# Editing a nanobody against a nitrite reductase small subunit

The starting design is a 118-residue nanobody (VHH) that sits across strands and loops of its target, the small subunit of an NAD(P)H nitrite reductase from Paenibacillaceae, or possibly one domain of it. All structures here are computed, and changes in binding come from a prediction model's rating of each interface, not from measurement.

Target: MLDAGKPDEYPIGLGREVRAGSLSVAVFRASGGRWYALENKTPHAKGGSLAEAIVSGDYLYCPVRDLKIALGSGEVQAPDTGQVRTFDIRVEDNRVRISIPKQS

Starting design: QVQLVESGGGLVQAGGSLRLSCAASRSILSLALIGWYRQAPGKQRELVADIMYFGDTYYADSVKGRFTIARDNAKNTAYLQMNSLKPEDTAVYYCNAIKYKRRRRRLWGQGTQVTVSS

The two are predicted to dock like this:
């Protein structure tokens, strides 16, 4: 489990980058105690940071790439296509914990 | 630095209407997302509604059909029209925005009280 700090460090609706070695994870705190962790990389050939995208409702909006991404699944919404890897995340003992798969 | 100032709160009877305004101190065009959160006593602050700069809106299920959000870029103001108000809508309503820049930061207004009496 990756320790991503205290929940109070996460403003609602904004992302923060958390690193696990070479992996960059975008962590979002949503209203209602919901938390999301996605790979911090847009599903576009040139890449880009998802941590700077904006949360509205259950969706992540990336204005640089004009993409709408479902937070829970990482699926890019129509009319675009693509997928962003998601990670399990939970808050316990006043810490944000993220499950990062090891090299198989 | 953009500052957000709410107005339009107050006391209203159930079934009534209020319109909240959120005036930005600088061009609202620098704001990618603007909207309202509310916090009732003893509860966590919850998202009510917001609007993206290109017009997409979001409403919490508890307010859908009763509340309408709009932004007027020329007046640097966002509005929340609240109709069919219920006592459970009683809360402090905070204007909120996210600036359109790298490292996004959420900006908050000071809050305006909305009280809905039965």
């Amino acid at each position: 489990m990756l320790d991503a700090g205290k929940p109070d460090e996460y403003p609602i609706g904004l992302g923060r980058e958390v690193r696990a070695g070479s992996l960059s994870v975008a962590v979002f705190r949503a209203s209602g105690g919901r938390w999301y962790a996605l790979e911090n990389k847009t599903p576009h050939a040139k890449g880009g940071s998802l941590a700077e995208a904006i949360v509205s409702g259950d969706y992540l909006y990336c204005p640089v790439r004009d993409l709408k991404i479902a937070l829970g699944s990482g699926e890019v919404q129509a009319p675009d296509t693509g997928q962003v890897r998601t990670f399990d995340i939970r808050v316990e003992d006043n810490r944000v914990r993220i499950s990062i798969p090891k090299q198989s | 630095q953009v500052q957000l100032v709410e107005s339009g709160g107050g006391l209203v009877q159930a079934g009534g209407s209020l319109r909240l305004s959120c005036a930005a101190s600088r061009s609202i065009l620098s704001l990618a997302l603007i909207g309202w959160y509310r916090q009732a006593p003893g509860k966590q602050r919850e998202l009510v509604a917001d609007i993206m700069y290109f017009g997409d809106t979001y409403y919490a299920d508890s307010v859908k059909g009763r509340f309408t959000i709009a932004r007027d870029n020329a007046k640097n103001t966002a509005y929340l029209q609240m109709n069919s108000l219920k006592p459970e809508d009683t809360a402090v309503y905070y204007c909120n925005a996210i600036k359109y820049k790298r490292r996004r930061r959420r900006l908050w207004g000071q809050g305006t009280q909305v009280t809905v009496s039965s």

Residues are numbered sequentially along each chain, not by an antibody scheme. The binder's CDR3 carries I98, which rests against target L14 and I54, and Y100, which rests against target P63. Its R104 and R106 hydrogen-bond to the backbone of target E52 and I12, respectively. In CDR2, D50 hydrogen-bonds to target S56, M52 and F54 meet target Y61, and Y58 covers target G57. L33 in CDR1 touches target I54, while framework residues Y37 and L47 reach target I12 and S31.

Each design is made from the working design, the best so far, and compared with it.

## 1. I98V/R104F

With I98V/R104F, the modelled interface deteriorates. Both edits are in CDR3: valine shortens the side chain that met target L14 and I54, and phenylalanine puts a rigid ring where arginine lay along target E52. The model cannot place this binder with confidence, so the new contacts are unknown. The starting design remains the working design.

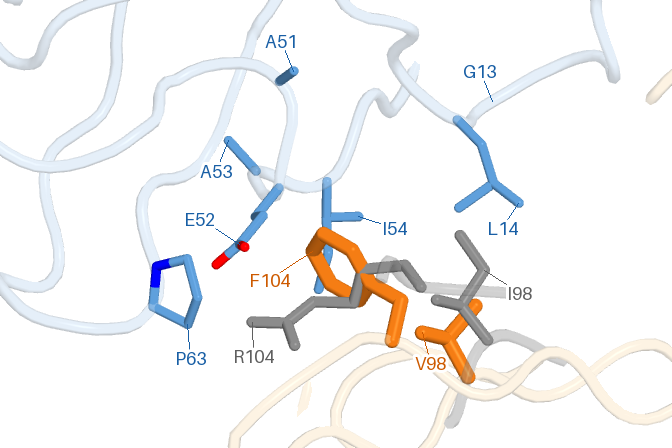
I98V/R104F near target L14, E52 and I54, with old side chains in gray, new ones in orange and target residues in blue. Throughout, dashed lines are the polar contacts of just the one model drawn; the text counts only contacts that most of the models share.

## 2. Y58Q

Y58Q is predicted to weaken binding. The CDR2 tyrosine lay against target G57, a loop residue with no side chain to shield its backbone. A flat ring plausibly covers such a surface better than a flexible amide, although no reliable pose emerges to confirm this. Y58 stays.

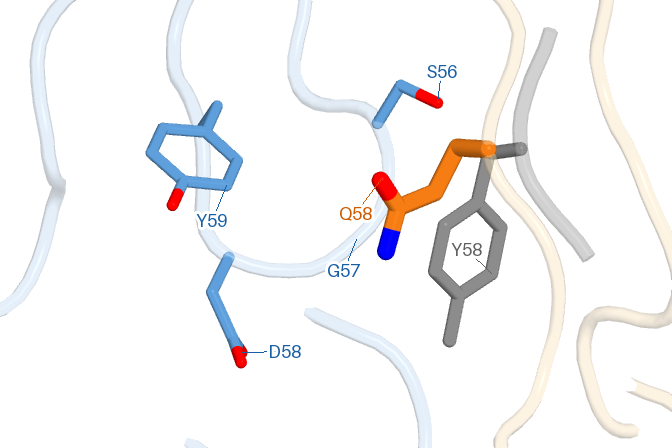
Y58Q beside target S56, G57 and D58.

## 3. D50N/Y58H

The predicted effect of D50N/Y58H is negative. Asparagine removes the charge from the group that hydrogen-bonded to target S56, and histidine offers target G57 a smaller, more polar ring. The binder's placement is again uncertain, and the two effects cannot be separated. Neither edit is kept.

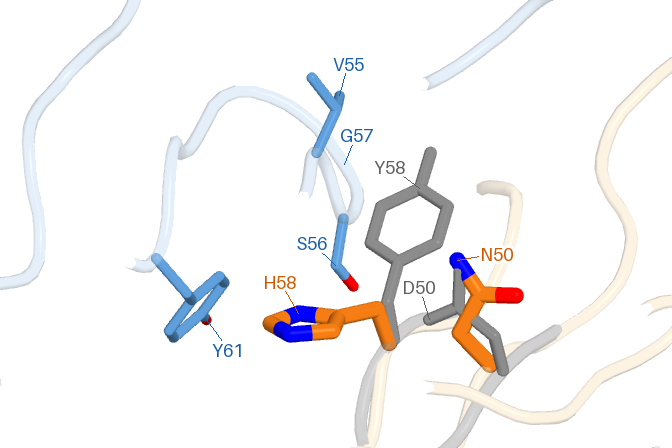
D50N/Y58H laid onto the earlier design's pose, near target S56, G57 and Y61.

## 4. R104I/R106Q

R104I/R106Q improves the modelled interface greatly. I104 preserves the contact and backbone hydrogen bond with target E52 and also reaches target L14. Q106 still hydrogen-bonds to the backbone of target I12, and it too settles against L14.

The existing hydrogen bonds thus survive without either arginine. Uncharged side chains probably suit the nonpolar surface around L14 better, and they may ease repulsion within the arginine-rich CDR3. Both edits enter the working design and share the credit.

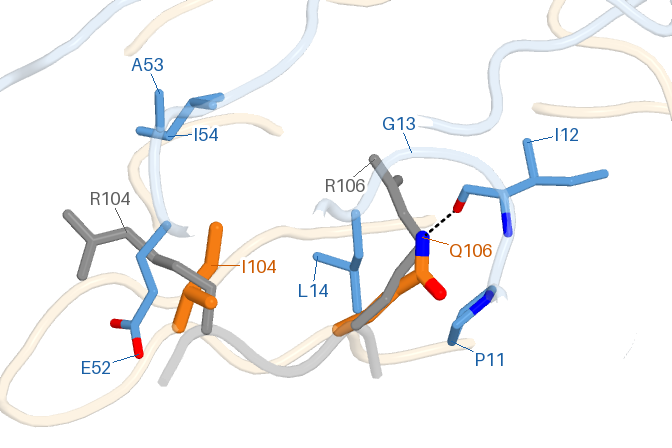
R104I/R106Q beside target I12, L14 and E52.

## 5. F54W/Y100R

F54W/Y100R is predicted to strengthen binding. In CDR2, the larger ring of W54 keeps the contact with target Y61 and extends to target D66. In CDR3, Y100 lay against target E52 and P63. R100 lies against target I54 and P63, hydrogen-bonds to the backbone of target E52 and C62, and forms a salt bridge with D66. Binder Y53 also gains a hydrogen bond to D66, and binder D50 and M52 close in on target S56.

Arginine seems well matched here, with a long stem for the nonpolar surface and a positive tip for the aspartate, though its share of the gain is not isolated. Both edits are carried forward.

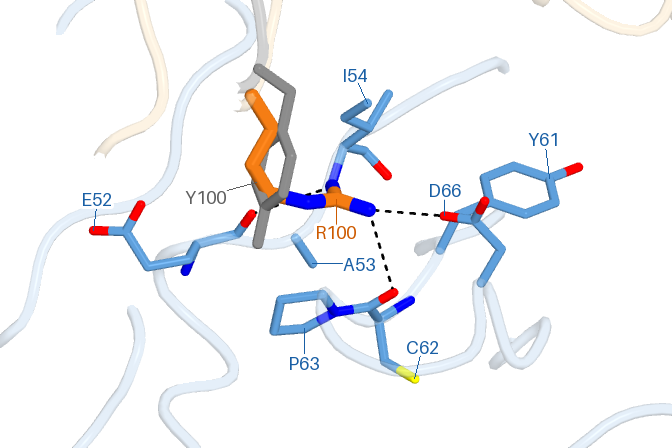
Y100R among target E52, I54, C62, P63 and D66.

## 6. L33F/Y58H

The modelled interface deteriorates with L33F/Y58H. In CDR1, F33 meets target I54 just as leucine did, and binder I98 gains contact there too. H58, however, only grazes target S56 and no longer covers target G57. That loss is the more visible explanation, but a cost from the bulkier F33 cannot be excluded. Both edits are dropped.

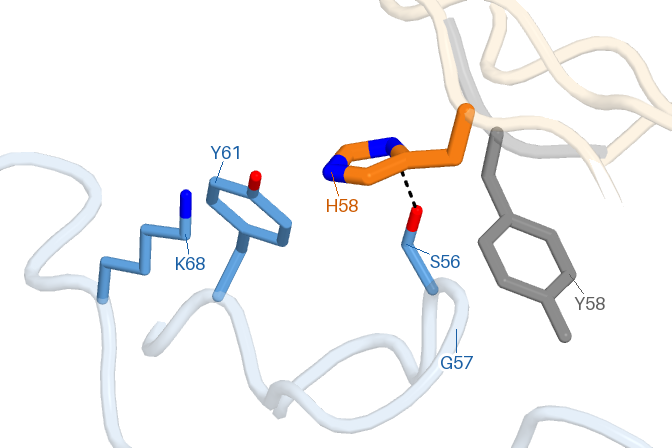
Y58H near target S56, G57 and Y61.

## 7. Y58P/R100L

Y58P/R100L has a strongly negative predicted effect. P58 meets target S56 and Y61 instead of G57. L100 has neither a charge nor a side-chain hydrogen-bond donor, and arginine's salt bridge and backbone bonds give way to a faint touch on target I54.

Binder L33 and M52 also leave I54, and binder Y53 loses target D66. New contacts, including a salt bridge from binder D56 to target K68, do not appear to compensate. The working design is unchanged.

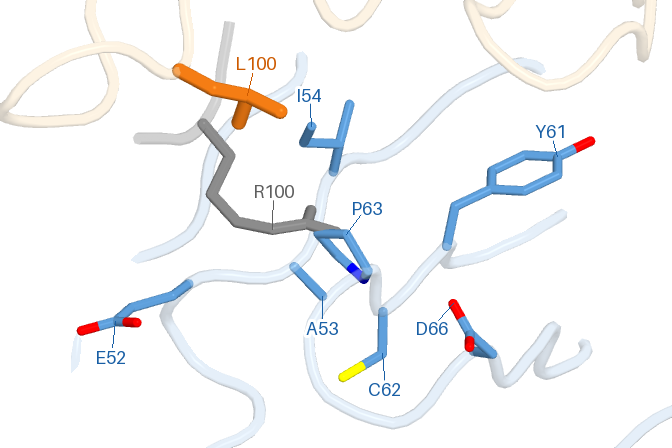
R100L near target I54, P63 and D66.

## 8. Y53N/R100H

Y53N/R100H is predicted to weaken binding substantially. In CDR2, N53 makes no lasting contact where tyrosine hydrogen-bonded to target D66. H100 retains target I54, P63 and the bond to the E52 backbone, but loses the C62 bond and the D66 salt bridge, as might be expected of a shorter, mostly neutral side chain. Binder W54 also parts from D66, and binder M52 from target I54 and S56. The pair is discarded.

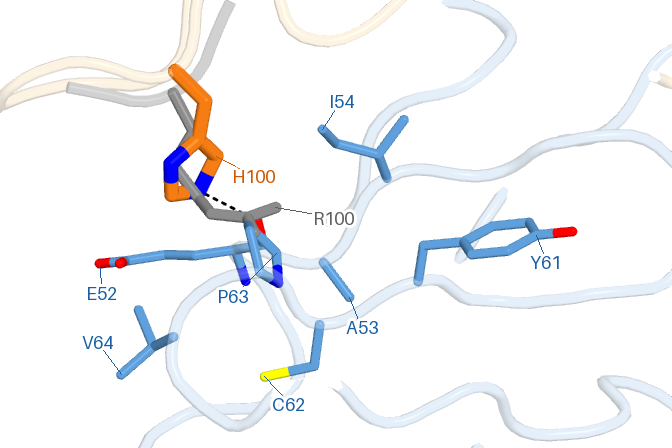
R100H beside target E52, I54, C62 and P63.

## 9. Y53F/R100N

Under Y53F/R100N, the modelled interface deteriorates sharply. F53 lacks the hydroxyl that bonded to target D66, and the short, neutral N100 only brushes target I54. Binder W54 again loses D66, while a new hydrogen bond from framework Q44 to the backbone of target G33 offers no evident rescue. As in design 8, losing hold of D66 is a likely cause. Neither edit is retained.

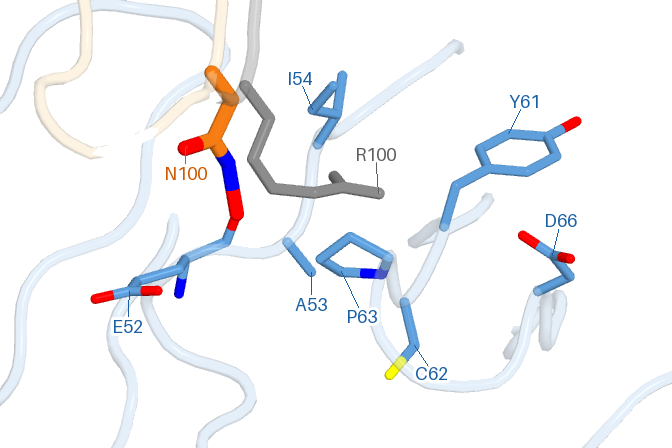
R100N near target I54, C62 and D66.

## 10. Y58L

Y58L alone is predicted to weaken binding greatly. Leucine makes only glancing contact with target S56 and G57. Binder D50 and M52 lose their close fit against S56, and R100 loses its bond to the backbone of target E52, although framework Y37 gains target S31. Hydrophobicity alone does not seem to be enough at position 58, where a branched side chain may fit the glycine less well than a flat one. Y58 remains.

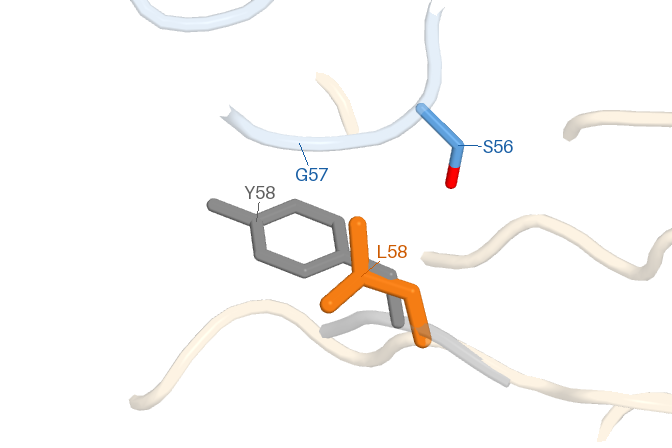
Y58L beside target S56 and G57.

## 11. L29S

The predicted effect of L29S is positive. Neither leucine nor serine at this CDR1 position makes a persistent target contact. Elsewhere, binder M52 loses target S56, binder Y53 loses target D66, and binder I98 loosens from target L14, so the contacts do not explain the gain.

L29S joins the working design, in which R100 now hydrogen-bonds to the backbone of target Y61 and keeps its D66 salt bridge. Since the Y53 bond appears dispensable, the loss of R100 becomes the likelier cause of the declines in designs 8 and 9.

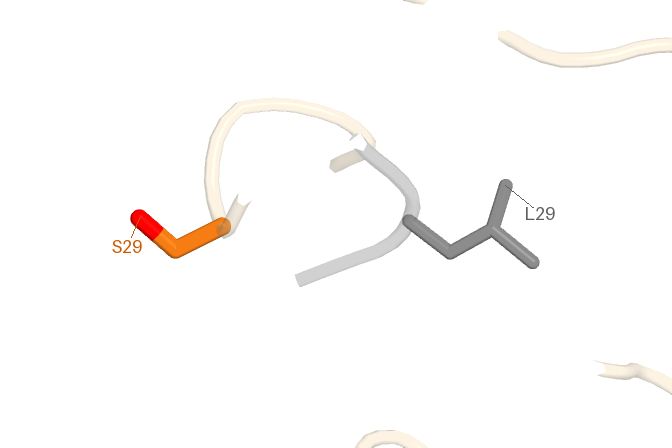
L29S, with the old binder laid onto the new pose and no target residue close enough to draw.

## 12. M52A/I98T

M52A/I98T makes the modelled interface deteriorate markedly. Methionine spanned target I54 and Y61, and alanine reaches neither. I98 had only a light touch on target L14 and I54, which the more polar threonine gives up. Binder A32, L33 and R100 pick up other contacts, apparently without replacing this nonpolar cover. M52 had more to lose, but its role is not isolated. Both edits are set aside.

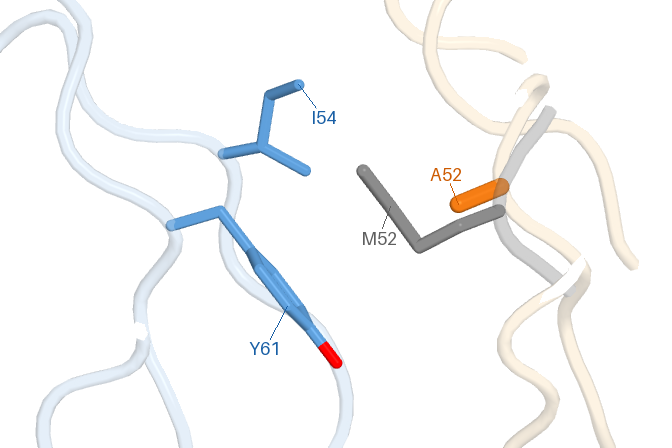
M52A facing target I54 and Y61.

## 13. Y58H

On its own, Y58H is predicted to weaken binding. Histidine does rest on target G57 this time, and binder A32 gains target I54, but binder D50 fits less closely against target S56. Touching G57 is apparently insufficient, and tyrosine's larger ring may also help seat the neighbouring residues. This suggests that Y58H contributed to the declines in designs 3 and 6. The tyrosine is kept.

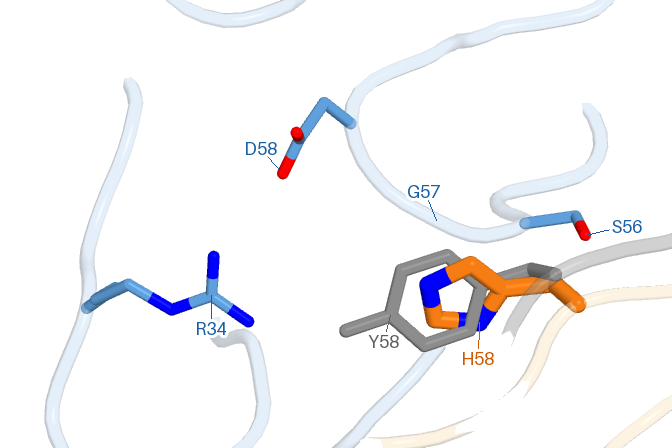
Y58H near target R34, S56, G57 and D58.

## 14. W54F/I104P

For W54F/I104P, the predicted effect is large and negative. F54 keeps target D66 but loses target Y61. P104 still meets target L14 and E52, yet loses target I54 and the backbone hydrogen bond to E52. Proline has no backbone NH to donate and restricts the loop's shape, which could explain that loss.

Binder R100 also loses I54 and its bond to Y61, while binder D56 gains contacts with target Y61 and K68. Either edit could be responsible, and neither is adopted.

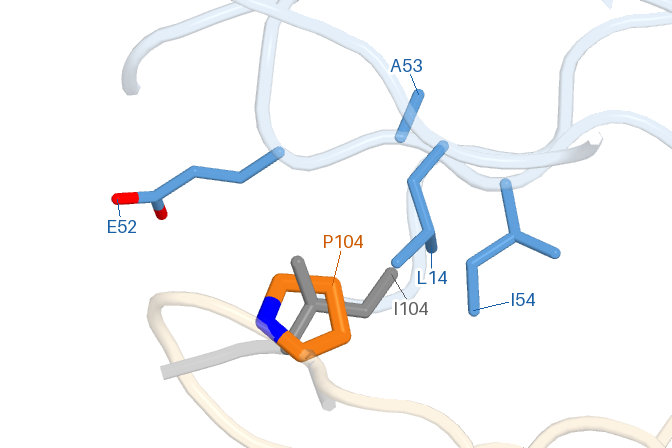
I104P beside target L14, E52 and I54.

## 15. Y58R/R103W

The modelled interface deteriorates severely with Y58R/R103W. A flexible, charged side chain replaces the ring over target G57, and a bulky tryptophan replaces a CDR3 arginine that only skimmed target E52. No dependable pose results. The outcome fits the other substitutions at position 58, though W103 may contribute. The working design stands.

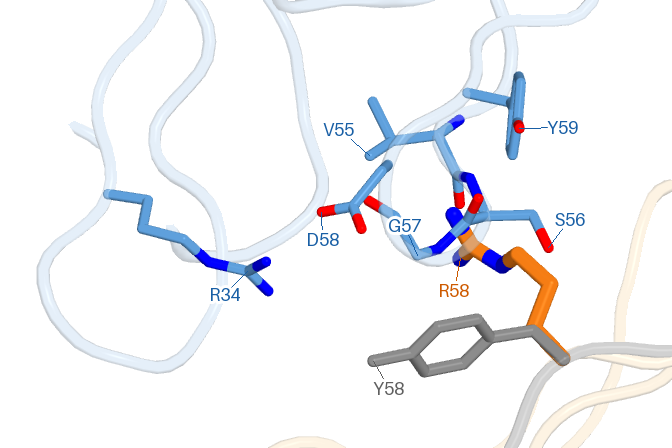
Y58R on the variant laid onto the earlier design's pose, near target R34, G57 and D58.

## 16. I104V

I104V leaves predicted binding essentially unchanged. The shorter valine keeps the contact and backbone hydrogen bond with target E52 but no longer reaches target L14 or I54. Binder R103 gains a salt bridge with E52, which may offset that loss. A small branched side chain seems adequate here while the backbone bond holds. With no gain, I104 stays.

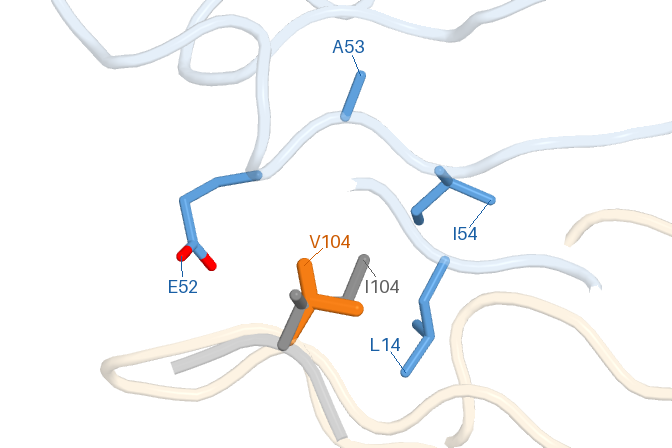
I104V near target L14, E52 and I54.

## 17. R100Y/I104P

R100Y/I104P is predicted to weaken binding considerably. Y100 lies against target I54 and P63 and bonds to the backbone of target E52, but gives up the D66 salt bridge and the bond to target Y61. P104 again loses I54 and its backbone bond to E52. Binder L33 and M52 leave I54 as well.

The salt bridge from binder D56 to target K68 reappears and, as in designs 7 and 14, accompanies a poorer result. Both edits are rejected.

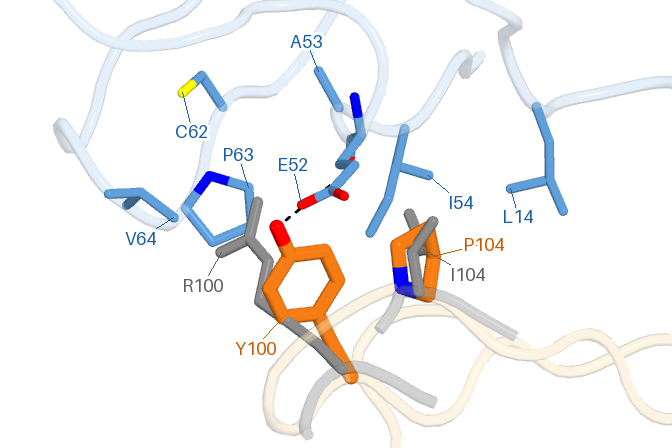
R100Y/I104P among target L14, E52, I54 and P63.

## 18. Y58N

Y58N has a negative predicted effect. Asparagine maintains contact with target G57, but binder D50 loses its snug fit against target S56, as it did with histidine in design 13. A small polar group seems able to reach the glycine without supplying the support of tyrosine's broad ring. Y58 is retained.

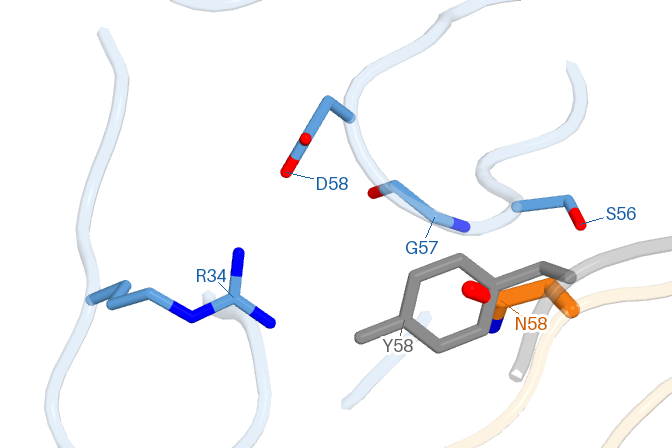
Y58N beside target S56, G57 and D58.

## 19. I104R/Q106R

With I104R/Q106R, the modelled interface deteriorates greatly. The restored arginines hydrogen-bond to the backbone of target E52 and I12, and R104 touches target I54, but neither covers target L14. Binder L33 and R100 also lose I54, and binder D50 loosens from target S56. This mirrors design 4 and supports the inference that this stretch favors uncharged side chains. The reversal is not kept.

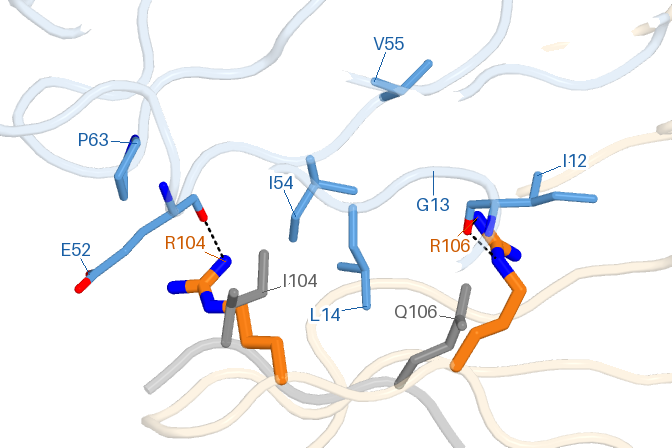
I104R/Q106R near target I12, L14, E52 and I54.

## The best design

The best design is design 11, which carries L29S/F54W/Y100R/R104I/R106Q. Its interface is modelled with confidence, and it is predicted to bind far more strongly than the starting design.

Final design: QVQLVESGGGLVQAGGSLRLSCAASRSISSLALIGWYRQAPGKQRELVADIMYWGDTYYADSVKGRFTIARDNAKNTAYLQMNSLKPEDTAVYYCNAIKRKRRIRQLWGQGTQVTVSS

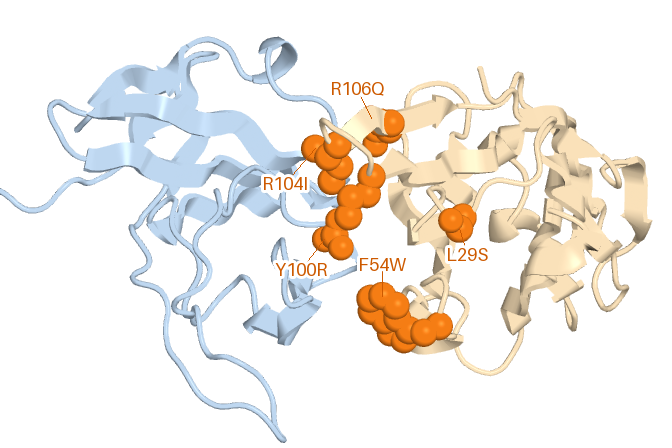
The final complex, with the target in pale blue, the binder in pale orange and the side chains that differ from the start as orange spheres.

## What this target wants from a binder

Along target I12, L14 and E52, the predictions favor uncharged CDR3 side chains that preserve the backbone hydrogen bonds: isoleucine or valine at binder position 104, with glutamine at 106. They disfavor the arginine pair, and both designs with proline at 104 fare much worse.

Around target I54, Y61 and D66, they favor a long, positive side chain at binder position 100, where arginine combines nonpolar contact, backbone bonding and a salt bridge. Every design that replaces it declines sharply, although each carries a second edit. Nonpolar bulk appears useful alongside it, with binder L33 and M52 on I54 and the broad ring of W54 across Y61 and D66.

At target S56 and G57, the predictions favor keeping binder Y58, with D50 bonded to the serine. Smaller polar or aliphatic replacements for the tyrosine are disfavored even when they still touch the glycine. Serine is preferred to leucine at binder position 29, for reasons the contacts do not reveal. Overall, the predictions favor covering the target's nonpolar patches and placing positive charge where it can meet D66, and new contacts elsewhere do not seem to make up for losing these.